# Designing a nanobody against RaiA

The target is the bacterial ribosome-associated translation inhibitor RaiA.

Target sequence: MQFVVQGRHLELTEALKAHCQTRIYDRAIRLVNDSAARMEVELADEFGEKQRSGDKACRIHLRAPGLSPIIVREVRPNMYEAIDLAADRLLEAIRRGLKKRESYSRESIKDLEALPPPITSGAAQKLATE

Starting nanobody, numbered sequentially along the chain: QVQLVESGGGLVQAGDSLRLSCAASGLTSSIYSMGWFRQAPGREREFVASIGRGGFIFYGTDSVKGRFAISRDNAKNTMYLQMNSLKPEDTAVYYCAASSRRLVGSSYDYWGQGTQVTVSS

The two are predicted to dock like this:
């Protein structure tokens, strides 16, 4: 999985980078371990340098083979909190996407059990295991 | 021990492109992430970009995104910084760094000597 993080109107400190790695990347890679997958994270201070700390945004965009694109966004007073909540929503969206695809695979397998296994079952299995 | 050697710096005009290279040697199997920093005269060293073993990429500011691209050739233990649409404010000494720790955000263990990039109007 390619994983890109960008800061916008805020300093991307070493602590923020580590938090993105542990809270987003390390957790997401356990569910979607595919070299064709791409994730983009934007950390932003939406009110700039003068702000009461209420508008720290974390936006995450995931694209992976066999999944619909996932976009989540959280806005909180604390950048670390925004990251945590966006990460949690991302993982839930990934799990829902994987379960939905698994459910379709079960339905297709029931309909096709009188036939040889299709090549597409290998592709679906690839996405789930990588 | 890991040694880092930067190359590809030079004098260019605004709007030009440069590609910096950072070749790592020694115990390169211990490297988890590599990064670029830059320091202009009279300024603090600034984080530019980093890349981890799994394609884990950070870019420091909006001003470098879309103009700079970091990449890594694992077979050659070499990191690259493609710098496009260069501006005079990109003038700095560019330093390569590497960390032996999996977690980004730790201090970088190894540093190169730097390569000068000068962008004239």
């Amino acid at each position: 999985m390619q994983f890109v993080v960008q800061g916008r109107h805020l300093e991307l400190t070493e602590a923020l980078k580590a938090h993105c790695q542990t809270r987003i990347y390390d957790r997401a890679i356990r569910l979607v371990n595919d070299s064709a997958a791409r994730m983009e994270v934007e950390l932003a201070d939406e009110f700039g340098e003068k702000q009461r700390s209420g508008d720290k945004a974390c936006r995450i965009h995931l694209r992976a083979p066999g999944l619909s694109p996932i976009i989540v966004r959280e806005v909180r007073p604390n950048m670390y909190e925004a990251i945590d909540l966006a990460a949690d929503r991302l993982l839930e969206a990934i799990r829902r996407g994987l379960k939905k695809r698994e459910s379709y695979s079960r339905e297709s397998i029931k309909d096709l059990e009188a036939l040889p296994p299709p090549i597409t079952s290998g592709a679906a299995q690839k996405l789930a295991t990588e | 021990q890991v040694q880092l050697v930067e190359s590809g710096g030079g004098l260019v005009q605004a709007g030009d492109s440069l590609r910096l290279s950072c070749a790592a040697s020694g115990l390169t199997s211990s490297i988890y992430s590599m990064g670029w920093f830059r320091q202009a005269p009279g300024r603090e060293r600034e984080f530019v970009a980093s890349i981890g073993r799994g394609g884990f990429i950070f870019y420091g500011t909006d001003s470098v995104k879309g103009r700079f691209a970091i990449s890594r050739d694992n077979a050659k233990n070499t990191m690259y910084l493609q710098m496009n649409s260069l501006k005079p404010e990109d003038t700095a000494v560019y330093y390569c760094a590497a960390s032996s720790r999996r977690l980004v955000g730790s201090s970088y263990d190894y540093w190169g000597q730097g390569t000068q990039v000068t962008v004239s109007s």

All structures and binding effects described here are computed, not measured.

## 1. Candidate I57D

Scoring of I57D places its predicted binding far below that of the starting design, which remains the working design. Binder Ile57, in CDR2, forms backbone hydrogen bonds with Phe3 and Val5 of a target strand and packs against that strand's Val4. With aspartate, no reliable pose emerges. A charged side chain probably suits this hydrophobic contact poorly.

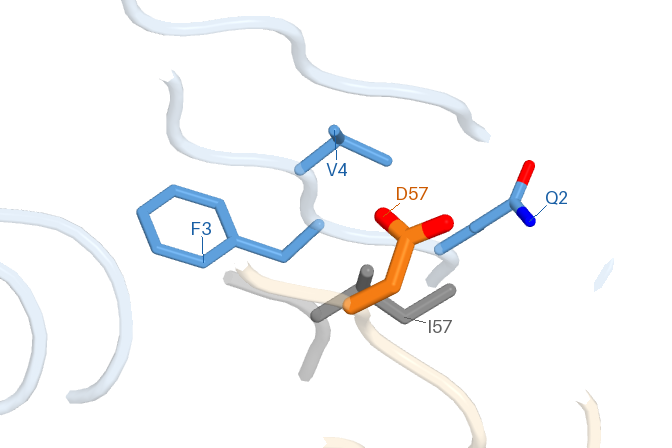
I57D overlaid on the earlier pose near target Gln2, Phe3 and Val4, with the old side chain gray, the new one orange and target residues blue. Dashes in these pictures mark polar contacts in a single prediction; the description keeps to bonds found in a majority of the models.

## 2. Candidate G105K

Compared with the working design, G105K is predicted to enhance affinity. In CDR3, Gly105 makes a backbone hydrogen bond to target Glu14, whereas lysine packs against Ala18 on the same helix.

Binder Phe47, Phe58 and Leu103 gain contacts with target Leu12, Gln21 and Thr22, respectively, while binder Val104 loses its contacts with target Lys17 and Gln21. The benefit may therefore come from a resettling of the wider interface. G105K is carried forward.

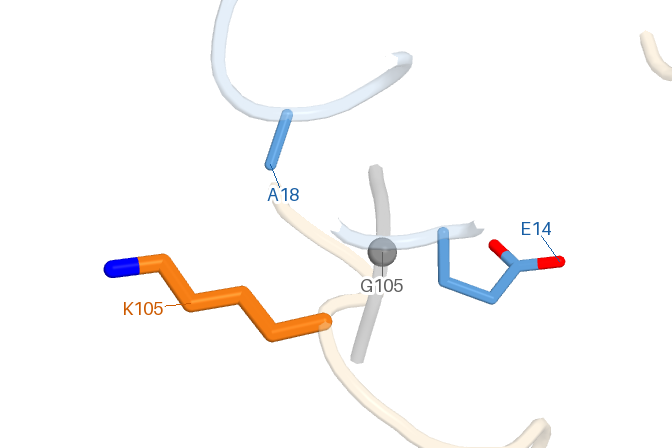
G105K with target Glu14 and Ala18.

## 3. Candidate V104F

When it comes to V104F, modelled binding gets worse. Val104 in CDR3 rests against target Glu14. Phenylalanine keeps that contact and reaches target Lys17, but binder Phe58 loses its packing on target Gln21. The larger ring may disturb its neighbors, and valine stays.

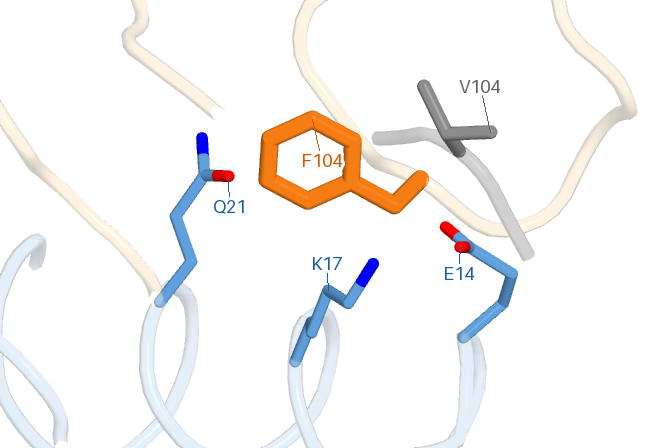
V104F with target Glu14, Lys17 and Gln21.

## 4. Candidate G54S+F56S

The model suggests that G54S+F56S leaves affinity far lower than before. In CDR2, Gly54 only grazes target Met1 and Tyr25, while Phe56 packs against target Phe3 and Gln21. The double mutant has no dependable pose and is set aside. Removing the ring could cost hydrophobic packing, but this candidate cannot separate the two mutations.

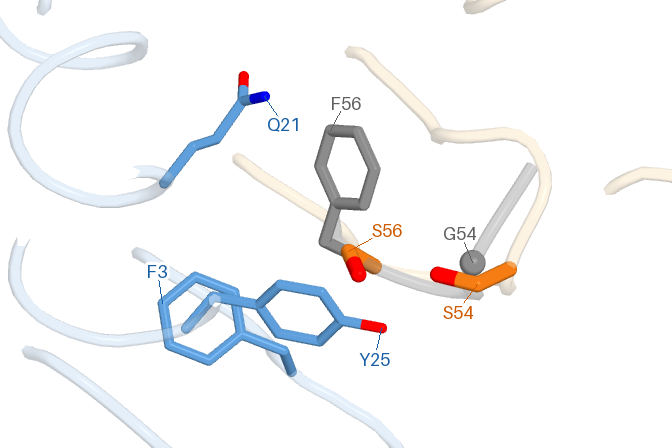
G54S+F56S overlaid on the earlier pose, with target Phe3, Gln21 and Tyr25.

## 5. Candidate G54K

With G54K present, the binder's hold is expected to loosen greatly. Lysine packs against target Tyr25, which glycine hardly reaches. However, binder Arg102 and Leu103 lose contact with target Gln21, and binder Asp62 loses a hydrogen bond to target His9. A side chain here seems to unsettle other parts of the interface, so glycine stays.

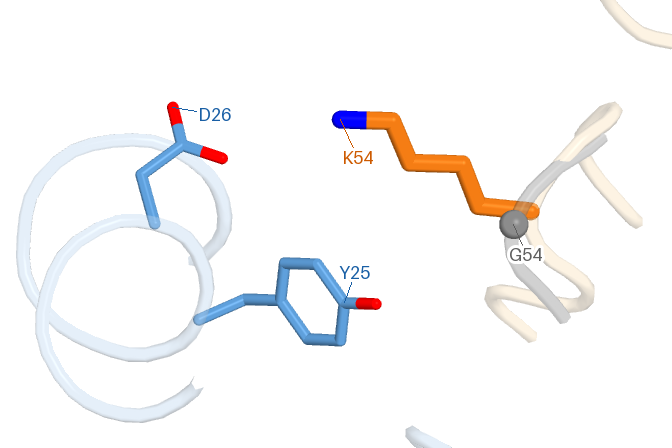
G54K with target Tyr25 and Asp26.

## 6. Candidate I57F

Following I57F, the complex shows severely impaired binding in the prediction. Phenylalanine retains isoleucine's backbone bonds to target Phe3 and Val5 and its packing on target Val4, so the local contacts do not explain the decline.

Elsewhere, the salt bridge from binder Lys65 to target Glu42 disappears, as do the contacts of binder Arg102 with target Gln21 and binder Lys105 with target Ala18. The bulky ring may shift how the nanobody sits. Isoleucine is retained.

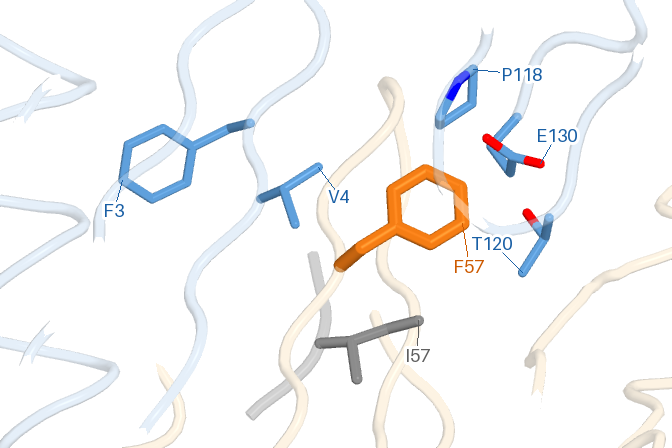
I57F with target Phe3, Val4, Pro118, Thr120 and Glu130.

## 7. Candidate G54S

Scoring of G54S alone puts its predicted binding far below the working design's. Serine makes no lasting target contact, and the adjacent binder Gly55 loses its backbone bond to target Phe3. Binder Phe58 and Arg102 also release target Gln21.

Since both a small and a long side chain fare badly, the loop may need a backbone conformation that glycine adopts most easily. Gly54 stays.

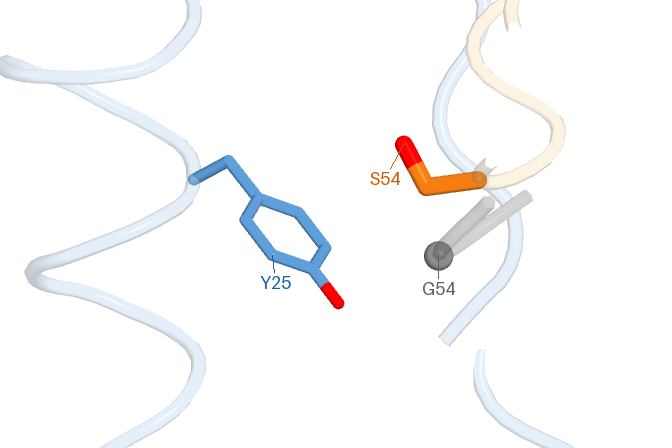
G54S with target Tyr25.

## 8. Candidate R102S

Relative to the working design, R102S is predicted to reduce affinity sharply. Arg102 in CDR3 forms a salt bridge with target Asp26 and a backbone hydrogen bond to target Gln21. Serine has neither the charge nor the reach for that bridge, which may be why no reliable pose is found. Arginine is kept.

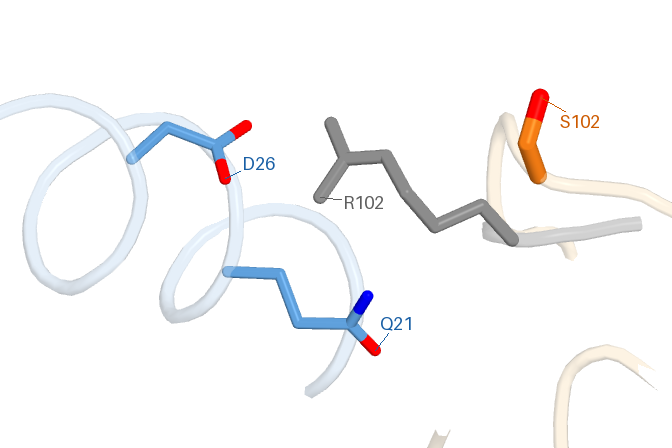
R102S overlaid on the earlier pose, with target Gln21 and Asp26.

## 9. Candidate F56L

With F56L, modelled binding gets better. Phe56 packs against target Phe3 and Gln21, whereas leucine packs against target Gln21 and Tyr25. Binder Phe58 exchanges its contact with target Gln21 for one with Phe3, and binder Asp62 loses its bond to target His9.

Leucine keeps the position hydrophobic, and its smaller size may let Phe58 settle against the target strand. F56L joins G105K in the working design.

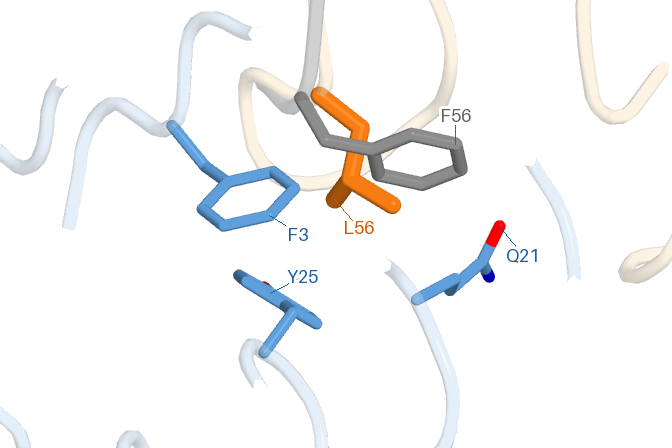
F56L with target Phe3, Gln21 and Tyr25.

## 10. Candidate F58M+L103I

The model suggests that F58M+L103I leaves affinity much lower than before. Phe58 in CDR2 spans target Phe3, Val5, Leu12 and Lys17, while Leu103 in CDR3 lies along target Ala18, Gln21 and Thr22. The candidate yields no trustworthy pose and is dropped.

Both replacements are hydrophobic, so shape may matter: methionine lacks the flat ring, and isoleucine branches closer to the backbone. Either or both could be responsible.

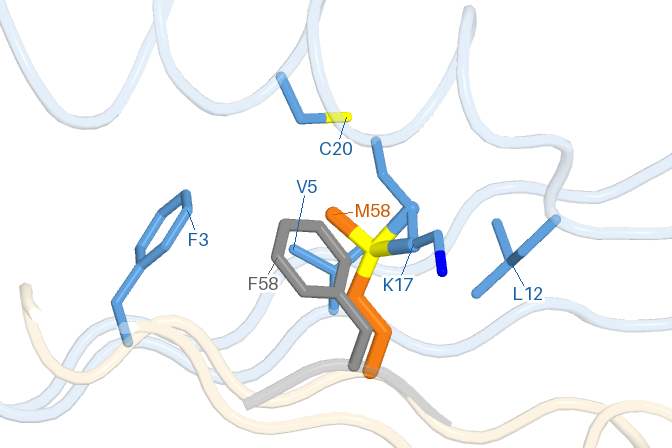
F58M with target Phe3, Val5, Leu12, Lys17 and Cys20.

## 11. Candidate R102S

When R102S is added to the design that now carries Leu56, its hold is expected to loosen greatly. The salt bridge to target Asp26 is gone, and serine finds no stable contact. Binder Leu103 loses target Ala18 and Gln21, and binder Phe58 loses target Phe3. The bridge plausibly anchors the surrounding packing, and Arg102 again stays.

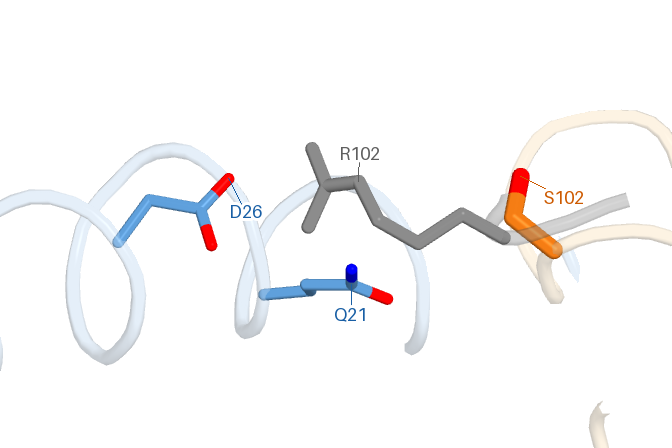
R102S with target Gln21 and Asp26.

## 12. Candidate R102H

Following R102H, computed binding is strongly impaired. Histidine, shorter than arginine and mostly neutral, loses the bridge to target Asp26 and makes no lasting contact. Binder Leu103 leaves target Ala18, Gln21 and Thr22.

A new hydrogen bond from binder Tyr32 to target Gln21 and new packing of binder Val104 on target Ala18 apparently cannot compensate. Arginine is retained.

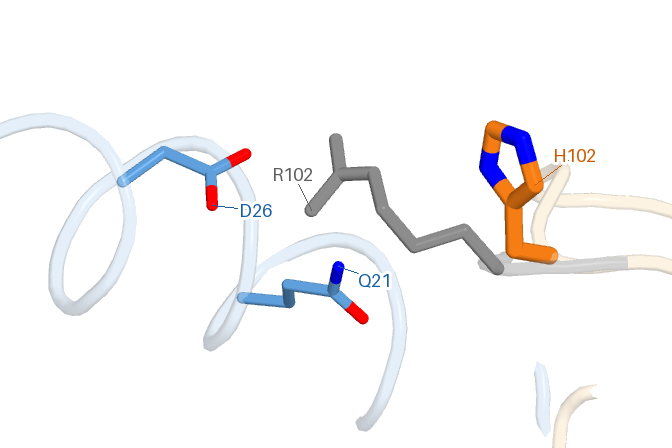
R102H with target Gln21 and Asp26.

## 13. Candidate L56S

Scoring of L56S places it far below the working design in predicted binding. Leucine packs against target Gln21 and Tyr25, but with serine no convincing pose emerges. Together with the phenylalanine result, this suggests that position 56 needs substantial hydrophobic surface, though not an aromatic ring. Leucine stays.

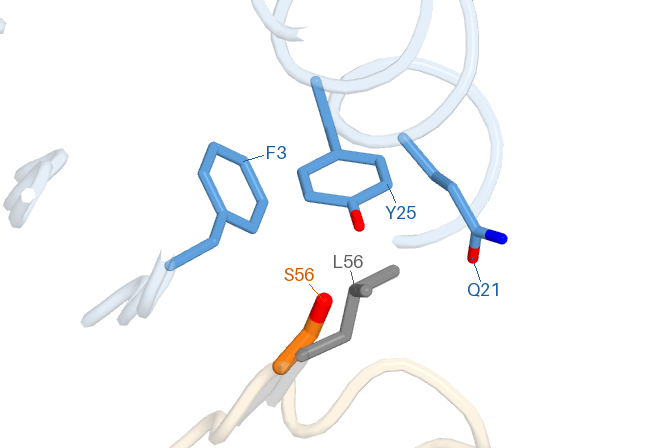
L56S overlaid on the earlier pose, with target Phe3, Gln21 and Tyr25.

## 14. Candidate G55H+S106K

Compared with the working design, G55H+S106K is predicted to enhance affinity. His55 in CDR2 keeps glycine's backbone bond to target Phe3 and adds both packing and a hydrogen bond with target Tyr25, a natural partner for a polar ring. Lys106 in CDR3, like the serine before it, only brushes target Glu14.

Binder Asp62 regains its bond to target His9 and binder Tyr108 gains one to target Lys17, while binder Lys105 leaves target Ala18. The histidine offers the more visible explanation, but neither mutation is tested alone. Both are carried forward.

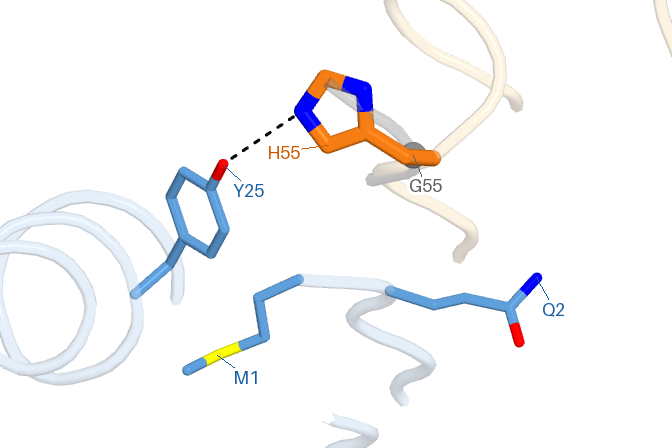
G55H with target Met1, Gln2 and Tyr25.

## 15. Candidate I57V

As for I57V, modelled binding stays about where it was. Valine preserves the backbone bonds to target Phe3 and Val5 and the packing on target Val4. Both it and isoleucine are compact, β-branched residues suited to strands, which may explain why this swap is tolerated when aspartate and phenylalanine are not. The working design keeps Ile57.

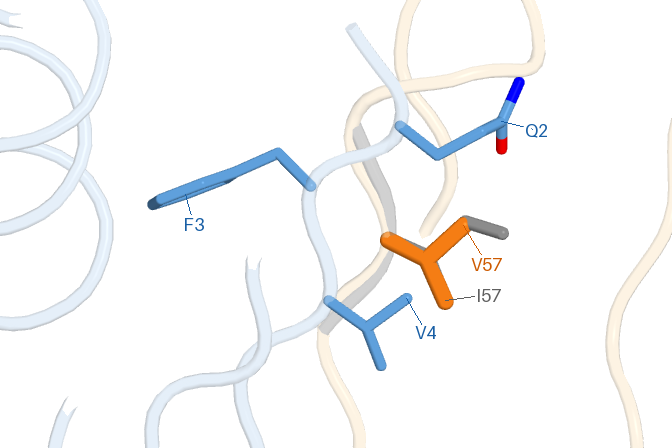
I57V with target Gln2, Phe3 and Val4.

## The resulting design

The best design carries G55H+F56L+G105K+S106K. It is predicted to bind far better than the starting nanobody, and its interface is modelled with confidence.

Final sequence: QVQLVESGGGLVQAGDSLRLSCAASGLTSSIYSMGWFRQAPGREREFVASIGRGHLIFYGTDSVKGRFAISRDNAKNTMYLQMNSLKPEDTAVYYCAASSRRLVKKSYDYWGQGTQVTVSS

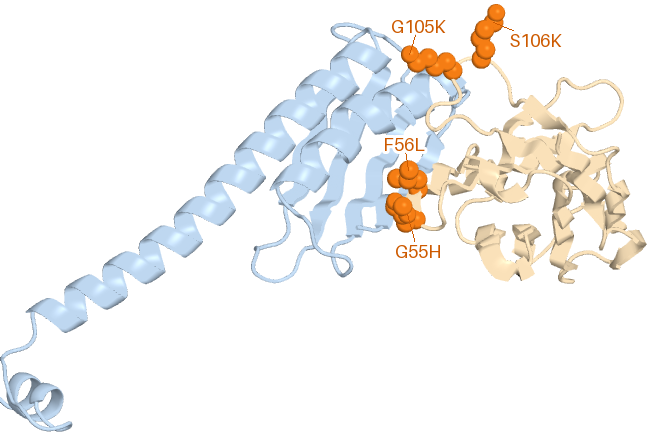
The final complex, with the target pale blue, the binder pale orange and side chains that differ from the start as orange spheres.

## What the predictions favor against RaiA

The predictions favor a CDR2 that pairs with the target's first strand through backbone hydrogen bonds from binder positions 55, 57 and 59. Position 57 suits isoleucine or valine against target Val4. At position 56, leucine is preferred to phenylalanine, and in the final model it packs on target Phe3 and Tyr25. His55 also engages that tyrosine, although its benefit is seen only together with Lys106. Binder Phe58 covers the patch formed by target Phe3, Val5, Leu12 and Lys17, while framework Phe47, Asp62 and Lys65 extend the interface.

Along the target helix, the models favor binder Arg102 opposite target Asp26, with the aliphatic Leu103 and Val104 packing beside it. Lysine is preferred to glycine at position 105, though it keeps no steady contact in the final model.

The changes to avoid, by these predictions, are serine or lysine at binder position 54, serine at 56, aspartate or phenylalanine at 57, serine or histidine at 102, phenylalanine at 104, and the combination F58M+L103I.